The binder covers a mostly helical surface on the RNA polymerase subunit sigma-70 from Streptomycetaceae, where arginines surround an exposed tryptophan and a small hydrophobic patch. The binder is an antibody Fv, with its heavy chain (HC) and light chain (LC) each numbered sequentially. Residues without a chain label belong to the target. Every structure and binding effect here is computed, not measured.

Target: MGERRTARHIRKSREFEAFAAGASGRLLHAATLLTAERAPHNPRARELLTAALADTYASWERLRGGDPYDHARQILATRFARTAWRHRRGGHGPLAVLHTQERLVLVLRVYEGVAEEQTAAQLGMATERVRTLHARGAGTLLRPPRTAPRGRPEPAARGPLPS

Starting design: VH: EVQLLESGGGLVQPGGSLRLSCAASGFLSRNTDMSWVRQAPGKGLEWVSTIDLDTGSTYDAESVKGRFTISRDNSKNTLYLQMNSLRAEDTAVYYCAKESYPEDNPFGQFYFDPWGQGTLVTVSS VL: QSALTQPRSVSGSPGQSVTISCTGTRSDVGDYDSVSWYQQHPGKAPKVIIYDVSNRPSGVPDRFSGSKSGNTASLTISGLQAEDEADYYCSANGDGTILFGGGTKVTVL

In silico complex, binder last:
Amino acid sequence: MGERRTARHIRKSREFEAFAAGASGRLLHAATLLTAERAPHNPRARELLTAALADTYASWERLRGGDPYDHARQILATRFARTAWRHRRGGHGPLAVLHTQERLVLVLRVYEGVAEEQTAAQLGMATERVRTLHARGAGTLLRPPRTAPRGRPEPAARGPLPS
Amino acid sequence: EVQLLESGGGLVQPGGSLRLSCAASGFLSRNTDMSWVRQAPGKGLEWVSTIDLDTGSTYDAESVKGRFTISRDNSKNTLYLQMNSLRAEDTAVYYCAKESYPEDNPFGQFYFDPWGQGTLVTVSS
Amino acid sequence: QSALTQPRSVSGSPGQSVTISCTGTRSDVGDYDSVSWYQQHPGKAPKVIIYDVSNRPSGVPDRFSGSKSGNTASLTISGLQAEDEADYYCSANGDGTILFGGGTKVTVL
Repeated sequence: MGERRTARHIRKSREFEAFAAGASGRLLHAATLLTAERAPHNPRARELLTAALADTYASWERLRGGDPYDHARQILATRFARTAWRHRRGGHGPLAVLHTQERLVLVLRVYEGVAEEQTAAQLGMATERVRTLHARGAGTLLRPPRTAPRGRPEPAARGPLPS
Repeated sequence: EVQLLESGGGLVQPGGSLRLSCAASGFLSRNTDMSWVRQAPGKGLEWVSTIDLDTGSTYDAESVKGRFTISRDNSKNTLYLQMNSLRAEDTAVYYCAKESYPEDNPFGQFYFDPWGQGTLVTVSS
Repeated sequence: QSALTQPRSVSGSPGQSVTISCTGTRSDVGDYDSVSWYQQHPGKAPKVIIYDVSNRPSGVPDRFSGSKSGNTASLTISGLQAEDEADYYCSANGDGTILFGGGTKVTVL
């Protein structure tokens, strides 16, 4: 009994370490896009990743027959959404100009390559809302910036997103 | 069910220091943030500081930044607020509160629930 | 002034409806759905009544409702009862900060 528990613990640790080594770089980059930070100065993104990996490790036995990467990504997305007040405008990363929900949809749809219907299911949104956020975020990023204005323009067309 | 109890309030002179405690009874899950919120006598609520219990990251209101430090002792399930360089305007009831998230909406924003009953800090010369 | 603006007081008779406004900036209120409402009776800790603009926690009567239009959130108390006499605070998540309104005293006549 003790020897089986010790062997199981060693196997869990080894399997998780291999998973984390393969997944952390991509998940950290996704988190850094979400927080609008710029590596290597991305402590908020590292915080999100640490929390996602800790949850994945705690759930490892349940996840080993499934997809631990999808689980870690879901935890990372959920924590980002819940702590969005820490990551709003004013960052320096490429998505800093976007509303936090637009960042989330673009990271899942474009960077992570998640299908539209799967993105909607993972975020608990209607597919039409995912499509709208994707189009808004992409439209904003494709619009070239004009000269830097003296003051920050307030986007008049950017209202609250539907709940 | 989580219950929160603050202690450590009292009378202190301006420039002094005080340490508040918040004991949590019941189990705090991972992904839990804890906050201090204060209320000056006859006035409204003001957020003071937040700690993320998973990561240890802290966030402070501008009015207290550099003077107050939120911290925790996981071995005692206790939250602290170290208050230094106290001023008369810091006079308030200090509440400890837990940030809760809706279970049925993973993208819902937090709300404060539960709150402790508060501890009074009076800064007076 | 507080970062979120509320009226100082409102009043109504039993059975009437009262509405409390909470106005902030586009970035604090308009663009995000983070508004919560707290009820506080004298000498007691606050208690959450509404979160995410319009949702009620379990145990909160359905006569409490929340809404938002533009940069203004509203708490409506229908069927006003004597026990609803309290102070009410809105909150919203700002950029790196958590904001409260100045509070509204509800008086039941």

At the start, HC aspartates form salt bridges with Arg79 and Arg86, both chains gather around Trp85, and HC Phe107 rests on the hydrophobic patch. Each variant is built on the best design so far, called the baseline.

## Variant 1

Introducing HC Thr55→Ser + HC Phe107→Leu + HC Gln109→Ser + LC Asp31→Gly decreases predicted affinity, so the baseline stays. HC Leu107 keeps Thr78 and Leu123 but misses Ala81 and Leu104. The serines give up hydrogen bonds to Glu47 and the Ala81 backbone, and as the pose shifts, the backbone bond at LC 31 moves from His99 to Arg129. The smaller side chains probably leave too little contact.

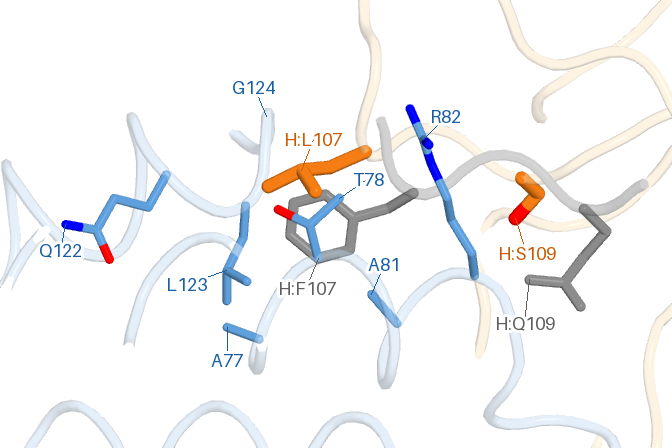
HC Phe107→Leu + HC Gln109→Ser near Thr78, Ala81 and Leu123, with old side chains gray, new ones orange and target residues blue. Dashes in these pictures mark polar contacts in a single prediction; the text counts only contacts that most of the models share.

## Variant 2

Against the baseline, HC Asp52→Trp + HC Tyr101→Trp has a far looser predicted hold and is dropped. HC Asp52 had paired with Arg79 and Arg86, while HC Tyr101 lay against Arg82. No reliable pose emerges, though replacing a small acid between arginines with a bulky ring is a plausible cost.

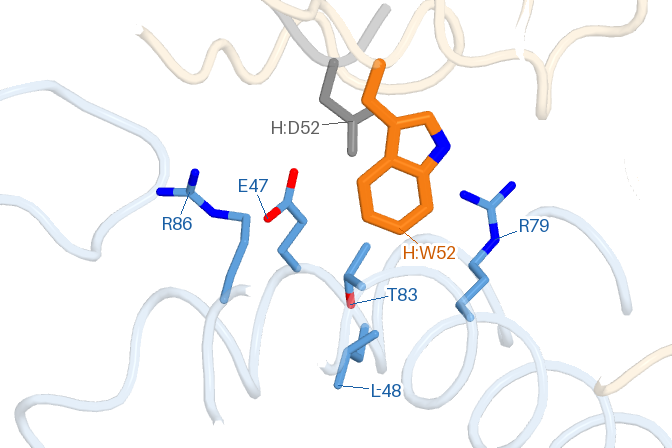
HC Asp52→Trp among Glu47, Arg79 and Arg86.

## Variant 3

Taken together, HC Thr50→His + HC Thr55→Asp + HC Phe107→Ile + HC Phe110→Leu are predicted to favor binding, and all enter the baseline. Where threonine made no lasting contact, HC His50 lies against Trp85 and hydrogen-bonds to Arg86. In a shifted pose, HC Ile107 meets Ala81, Leu123 and Met125, and HC Leu110 stays on Trp85. The histidine's contacts may help offset placing HC Asp55 beside the similarly charged Glu47, but no edit is isolated.

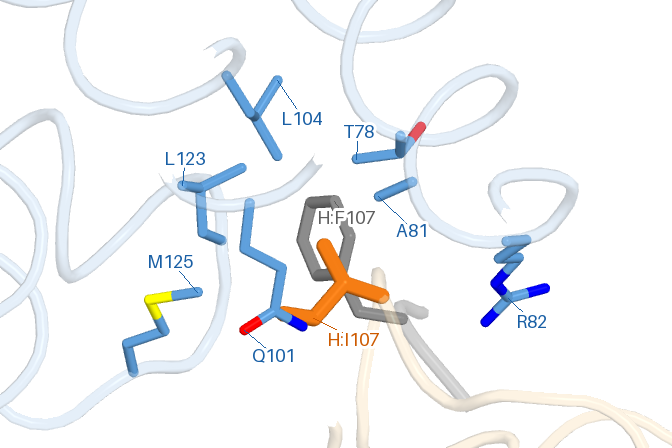
HC Phe107→Ile beside Ala81, Leu104, Leu123 and Met125.

## Variant 4

With HC His50→Ala + HC Asn105→Asp + HC Pro106→Asp + LC Arg26→Gln, the complex is expected to form far less readily. The baseline stands, and the new contacts are uncertain. Alanine cannot copy the histidine's reach to Trp85 and Arg86, and losing the proline may loosen a loop whose backbone binds Arg82.

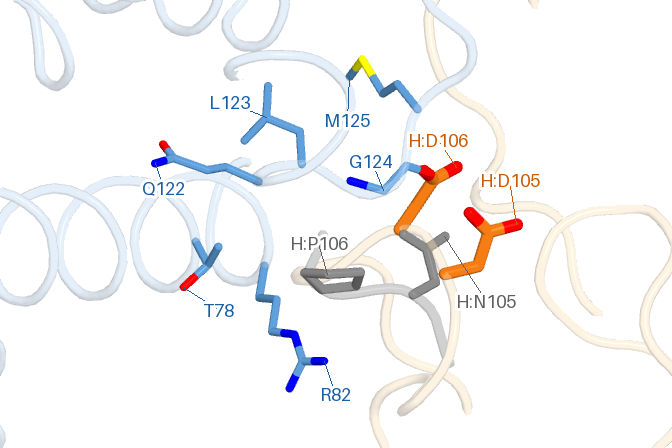
HC Pro106→Asp + HC Asn105→Asp, laid onto the earlier pose near Arg82, Leu123 and Gly124.

## Variant 5

Introducing HC Tyr59→Asp + HC Tyr101→Ser + LC Arg26→Ser + LC Ile98→Tyr sharply lowers predicted affinity, and none is kept. HC Tyr59 and LC Ile98 had flanked Trp85, with HC Tyr101 on Arg82. The variant cannot be placed with confidence, so disturbed packing around the tryptophan is only a guess.

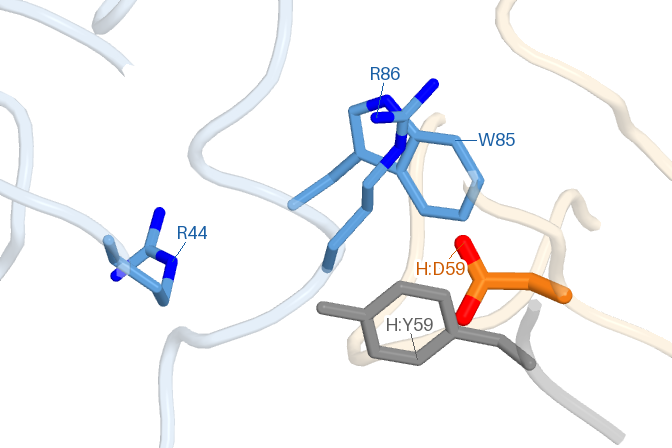
HC Tyr59→Asp next to Trp85 and Arg86.

## Variant 6

The modelled hold of HC Asp33→Glu + HC Asn105→Tyr is far looser, so the baseline remains. The longer HC Glu33 gains salt bridges to Arg82 and Arg86, but HC Tyr105 only grazes Gly124. The pose moves, Arg82 loses its hydrogen bonds to the backbone at HC 102, 105 and 106, and HC Gln109 releases Ala81. New charge pairs apparently cannot repay unseating this loop.

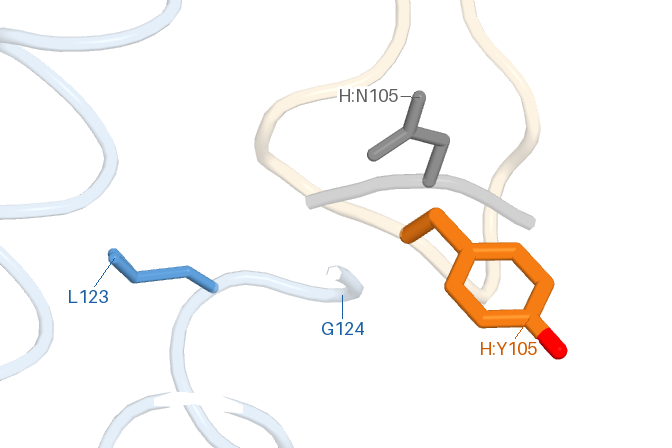
HC Asn105→Tyr near Leu123 and Gly124.

## Variant 7

As a group, HC Pro102→Trp + HC Pro106→Tyr + HC Ile107→Val + LC Arg26→Trp are computed to disfavor binding strongly and are discarded. Both prolines had offered backbone hydrogen bonds to Arg82, and HC Ile107 covered the hydrophobic patch. Large aromatics in place of rigid prolines could reshape the loop, though there is no dependable pose to confirm it.

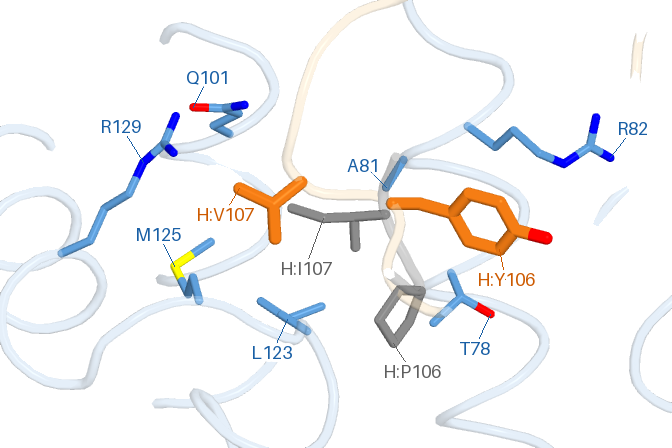
HC Ile107→Val + HC Pro106→Tyr around Ala81, Arg82, Leu123 and Met125.

## Variant 8

After HC Tyr59→Phe + HC Gly108→Gln + LC Tyr32→His + LC Asp95→Thr, the complex is predicted to form much less readily, leaving the baseline in place. LC Tyr32 had hydrogen-bonded to Thr100 and, like LC Asp95, leaned on Arg88. The new arrangement is unresolved. Those contacts may suffer, or a side chain at HC 108 may crowd the loop near Arg82.

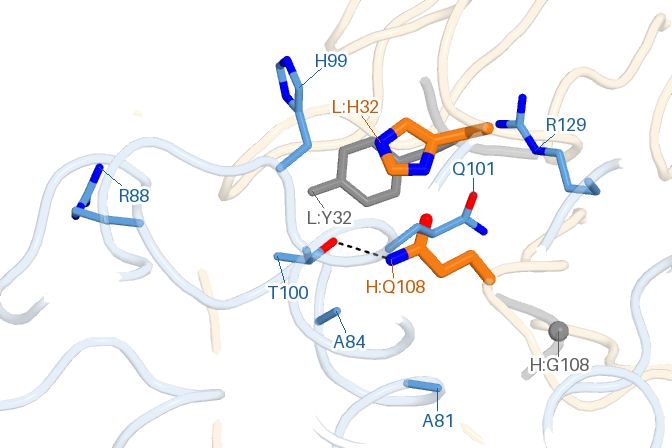
LC Tyr32→His + HC Gly108→Gln with Ala81, Arg88, Thr100 and Gln101.

## Variant 9

Introducing HC His50→Thr + HC Ile107→Phe + LC Gly96→Glu + LC Ile98→Val greatly decreases computed affinity, and the set is dropped. The HC edits restore starting residues, while LC Gly96 had bonded to Trp85 backbone to backbone and LC Ile98 had pressed against it. With no trustworthy pose, disruption around Trp85 is a suspicion only.

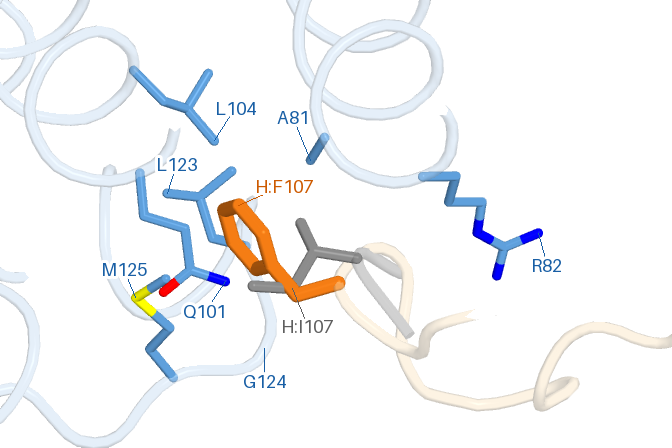
HC Ile107→Phe, overlaid on the earlier pose by Ala81, Leu104 and Leu123.

## Variant 10

Judged against the baseline, HC Asp54→Ala + LC Asn55→Lys has a firmer predicted hold, and both edits carry forward. HC 54 surrenders its salt bridge to Arg79, and LC 55 has no stable contact before or after. Elsewhere, LC Asp31 and LC Tyr32 pick up His99. The contacts at the edited sites do not explain the gain.

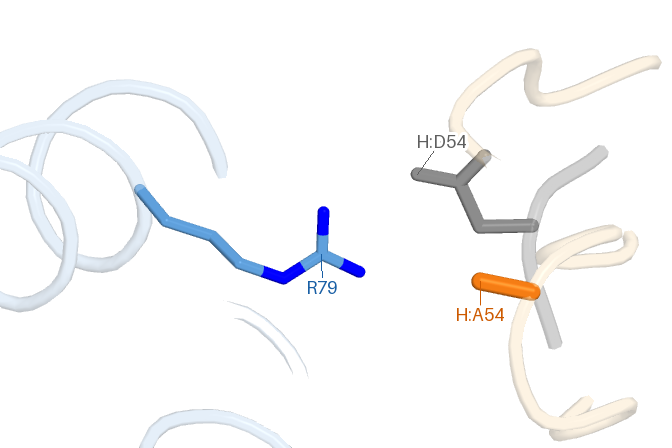
HC Asp54→Ala beside Arg79.

## Variant 11

As a pair, HC Tyr101→Ala + HC Ile107→Ala are predicted to disfavor binding heavily and are not kept. HC Ala101 still touches Arg82, but HC Ala107 holds only Leu123, losing Ala81 and Met125. Backbone bonds from HC 102 and 105 to Arg82 also go. An underfilled hydrophobic patch is a likely contributor.

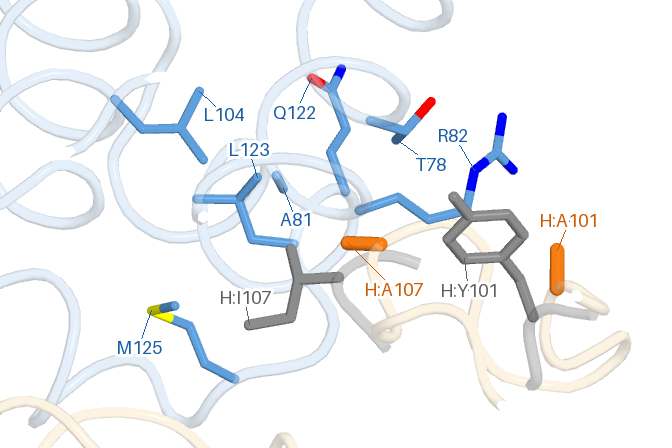
HC Ile107→Ala + HC Tyr101→Ala facing Ala81, Arg82, Leu123 and Met125.

## Variant 12

With HC Tyr101→Pro + LC Asp95→Glu, the modelled complex forms about as readily, and the baseline is unchanged. Proline maintains contact with Arg82, suggesting that HC 101 need not be aromatic. LC Glu95 rests on Arg89 but loses the salt bridge and the Arg88 contact. Gains elsewhere, including HC Asp33 pairing with Arg79, may balance the losses.

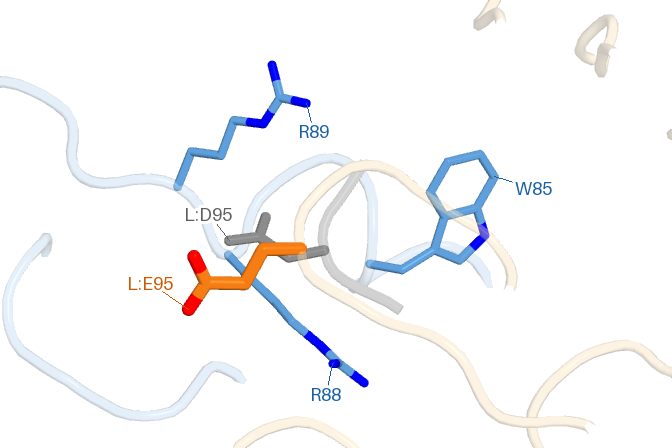
LC Asp95→Glu near Trp85, Arg88 and Arg89.

## Variant 13

Introducing HC Tyr59→Gln + HC Asn105→Ser + LC Val53→Asp raises predicted affinity, giving a new baseline. HC Gln59 preserves the packing against Trp85 and Arg86, HC Ser105 loses the backbone bond to Arg82, and LC 53 stays out of contact. As the pose shifts, HC Asp55 pairs with Arg79, and Arg86 trades hydrogen bonds with HC 50 and 59 for ones with HC Ser57 and the HC Thr58 backbone. The benefit may lie in this reseating.

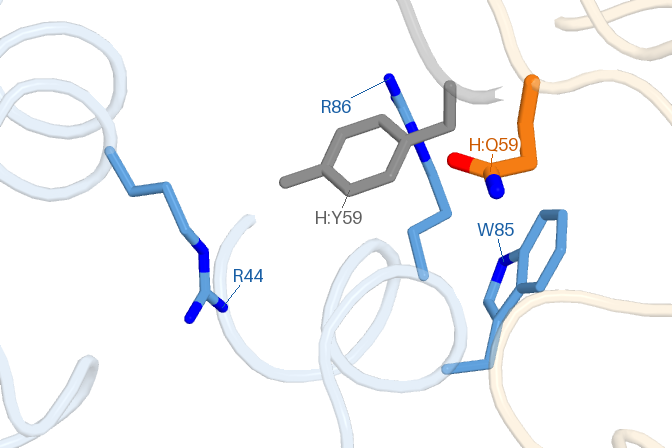
HC Tyr59→Gln alongside Trp85 and Arg86.

## Variant 14

The expected hold of HC Pro106→Lys + LC Ser27→Asn + LC Asn93→Ser + LC Asp95→Ser is far looser than that of the baseline, which stays. HC Lys106 touches Leu123 but lacks the proline's backbone bond to Arg82. The LC positions lose their backbone bonds to Arg88 and the salt bridge to Arg89. Releasing arginines from both chains at once probably accounts for the drop.

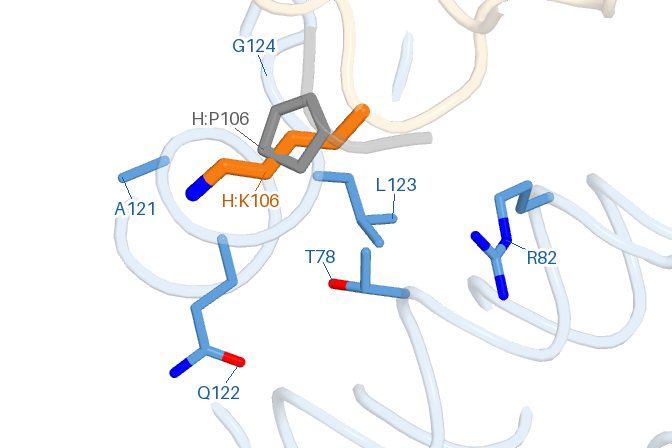
HC Pro106→Lys near Arg82, Leu123 and Gly124.

## Variant 15

Together, HC His50→Thr + HC Tyr101→His are computed to disfavor binding and are set aside. HC His101 still meets Arg82, whereas HC Thr50 keeps Trp85 but not Arg86. That arginine gains HC Asp33 while losing HC Thr58 and HC Gln59, and HC Pro106 releases Arg82. Since HC 101 tolerated proline, suspicion leans toward HC 50, without proof.

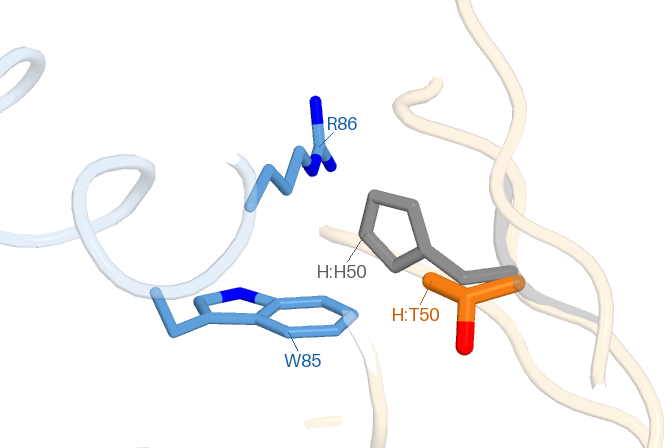
HC His50→Thr by Trp85 and Arg86.

## Variant 16

With HC Leu110→Trp + LC Asp31→Glu + LC Tyr32→His, the complex is predicted to form less readily, so the baseline holds. HC 110 only brushes Trp85 either way. LC Glu31 keeps Arg136 but loses Arg129, and LC His32 retains His99 and Arg136 without the tyrosine's reach to Gln101, Glu102 and Leu133. This thinner LC contact is a reasonable explanation.

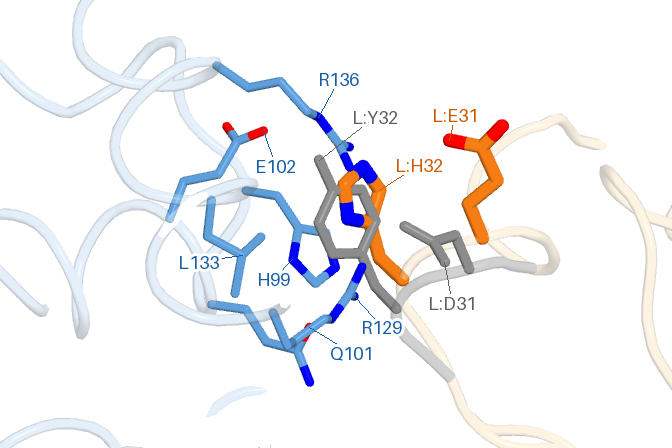
LC Tyr32→His + LC Asp31→Glu among His99, Glu102, Arg129 and Arg136.

## What this target wants

Variant 13 is the best design overall, with predicted binding far better than at the start. It combines the edits of variants 3, 10 and 13.

Final design: VH: EVQLLESGGGLVQPGGSLRLSCAASGFLSRNTDMSWVRQAPGKGLEWVSHIDLADGSTQDAESVKGRFTISRDNSKNTLYLQMNSLRAEDTAVYYCAKESYPEDSPIGQLYFDPWGQGTLVTVSS VL: QSALTQPRSVSGSPGQSVTISCTGTRSDVGDYDSVSWYQQHPGKAPKVIIYDDSKRPSGVPDRFSGSKSGNTASLTISGLQAEDEADYYCSANGDGTILFGGGTKVTVL

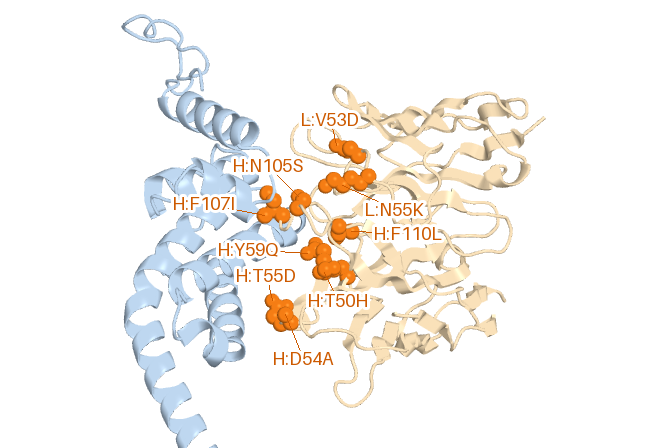
The whole final complex, with the target pale blue, the binder pale orange and side chains that differ from the start as orange spheres.

The predictions favor close packing around Trp85, supplied by HC Trp47, HC His50, HC Gln59, LC Asn93 and LC Ile98, with LC Gly96 bonding to its backbone. Histidine at HC 50 also reaches Arg86. The patch at Ala81, Leu104 and Leu123 suits a substantial hydrophobic residue such as HC Ile107, and tyrosine at LC 32 spans the surface from His99 to Arg136.

For the arginines, the models favor well-placed short acids: HC Asp52 and HC Asp55 at Arg79, LC Asp28 and LC Asp33 at Arg88, LC Asp95 at Arg89, and LC Asp31 at Arg129 and Arg136. More salt bridges are not automatically better, as variants 6 and 10 show. Backbone hydrogen bonds also appear to matter, notably from HC Pro106 to Arg82 and from the LC loops to Arg88.

Because every variant combines edits, advice on single positions is inference. Still, the predictions argue against replacing HC His50, HC Pro106 or LC Tyr32, shrinking HC Ile107, or adding bulky aromatics to the loop that holds Arg82.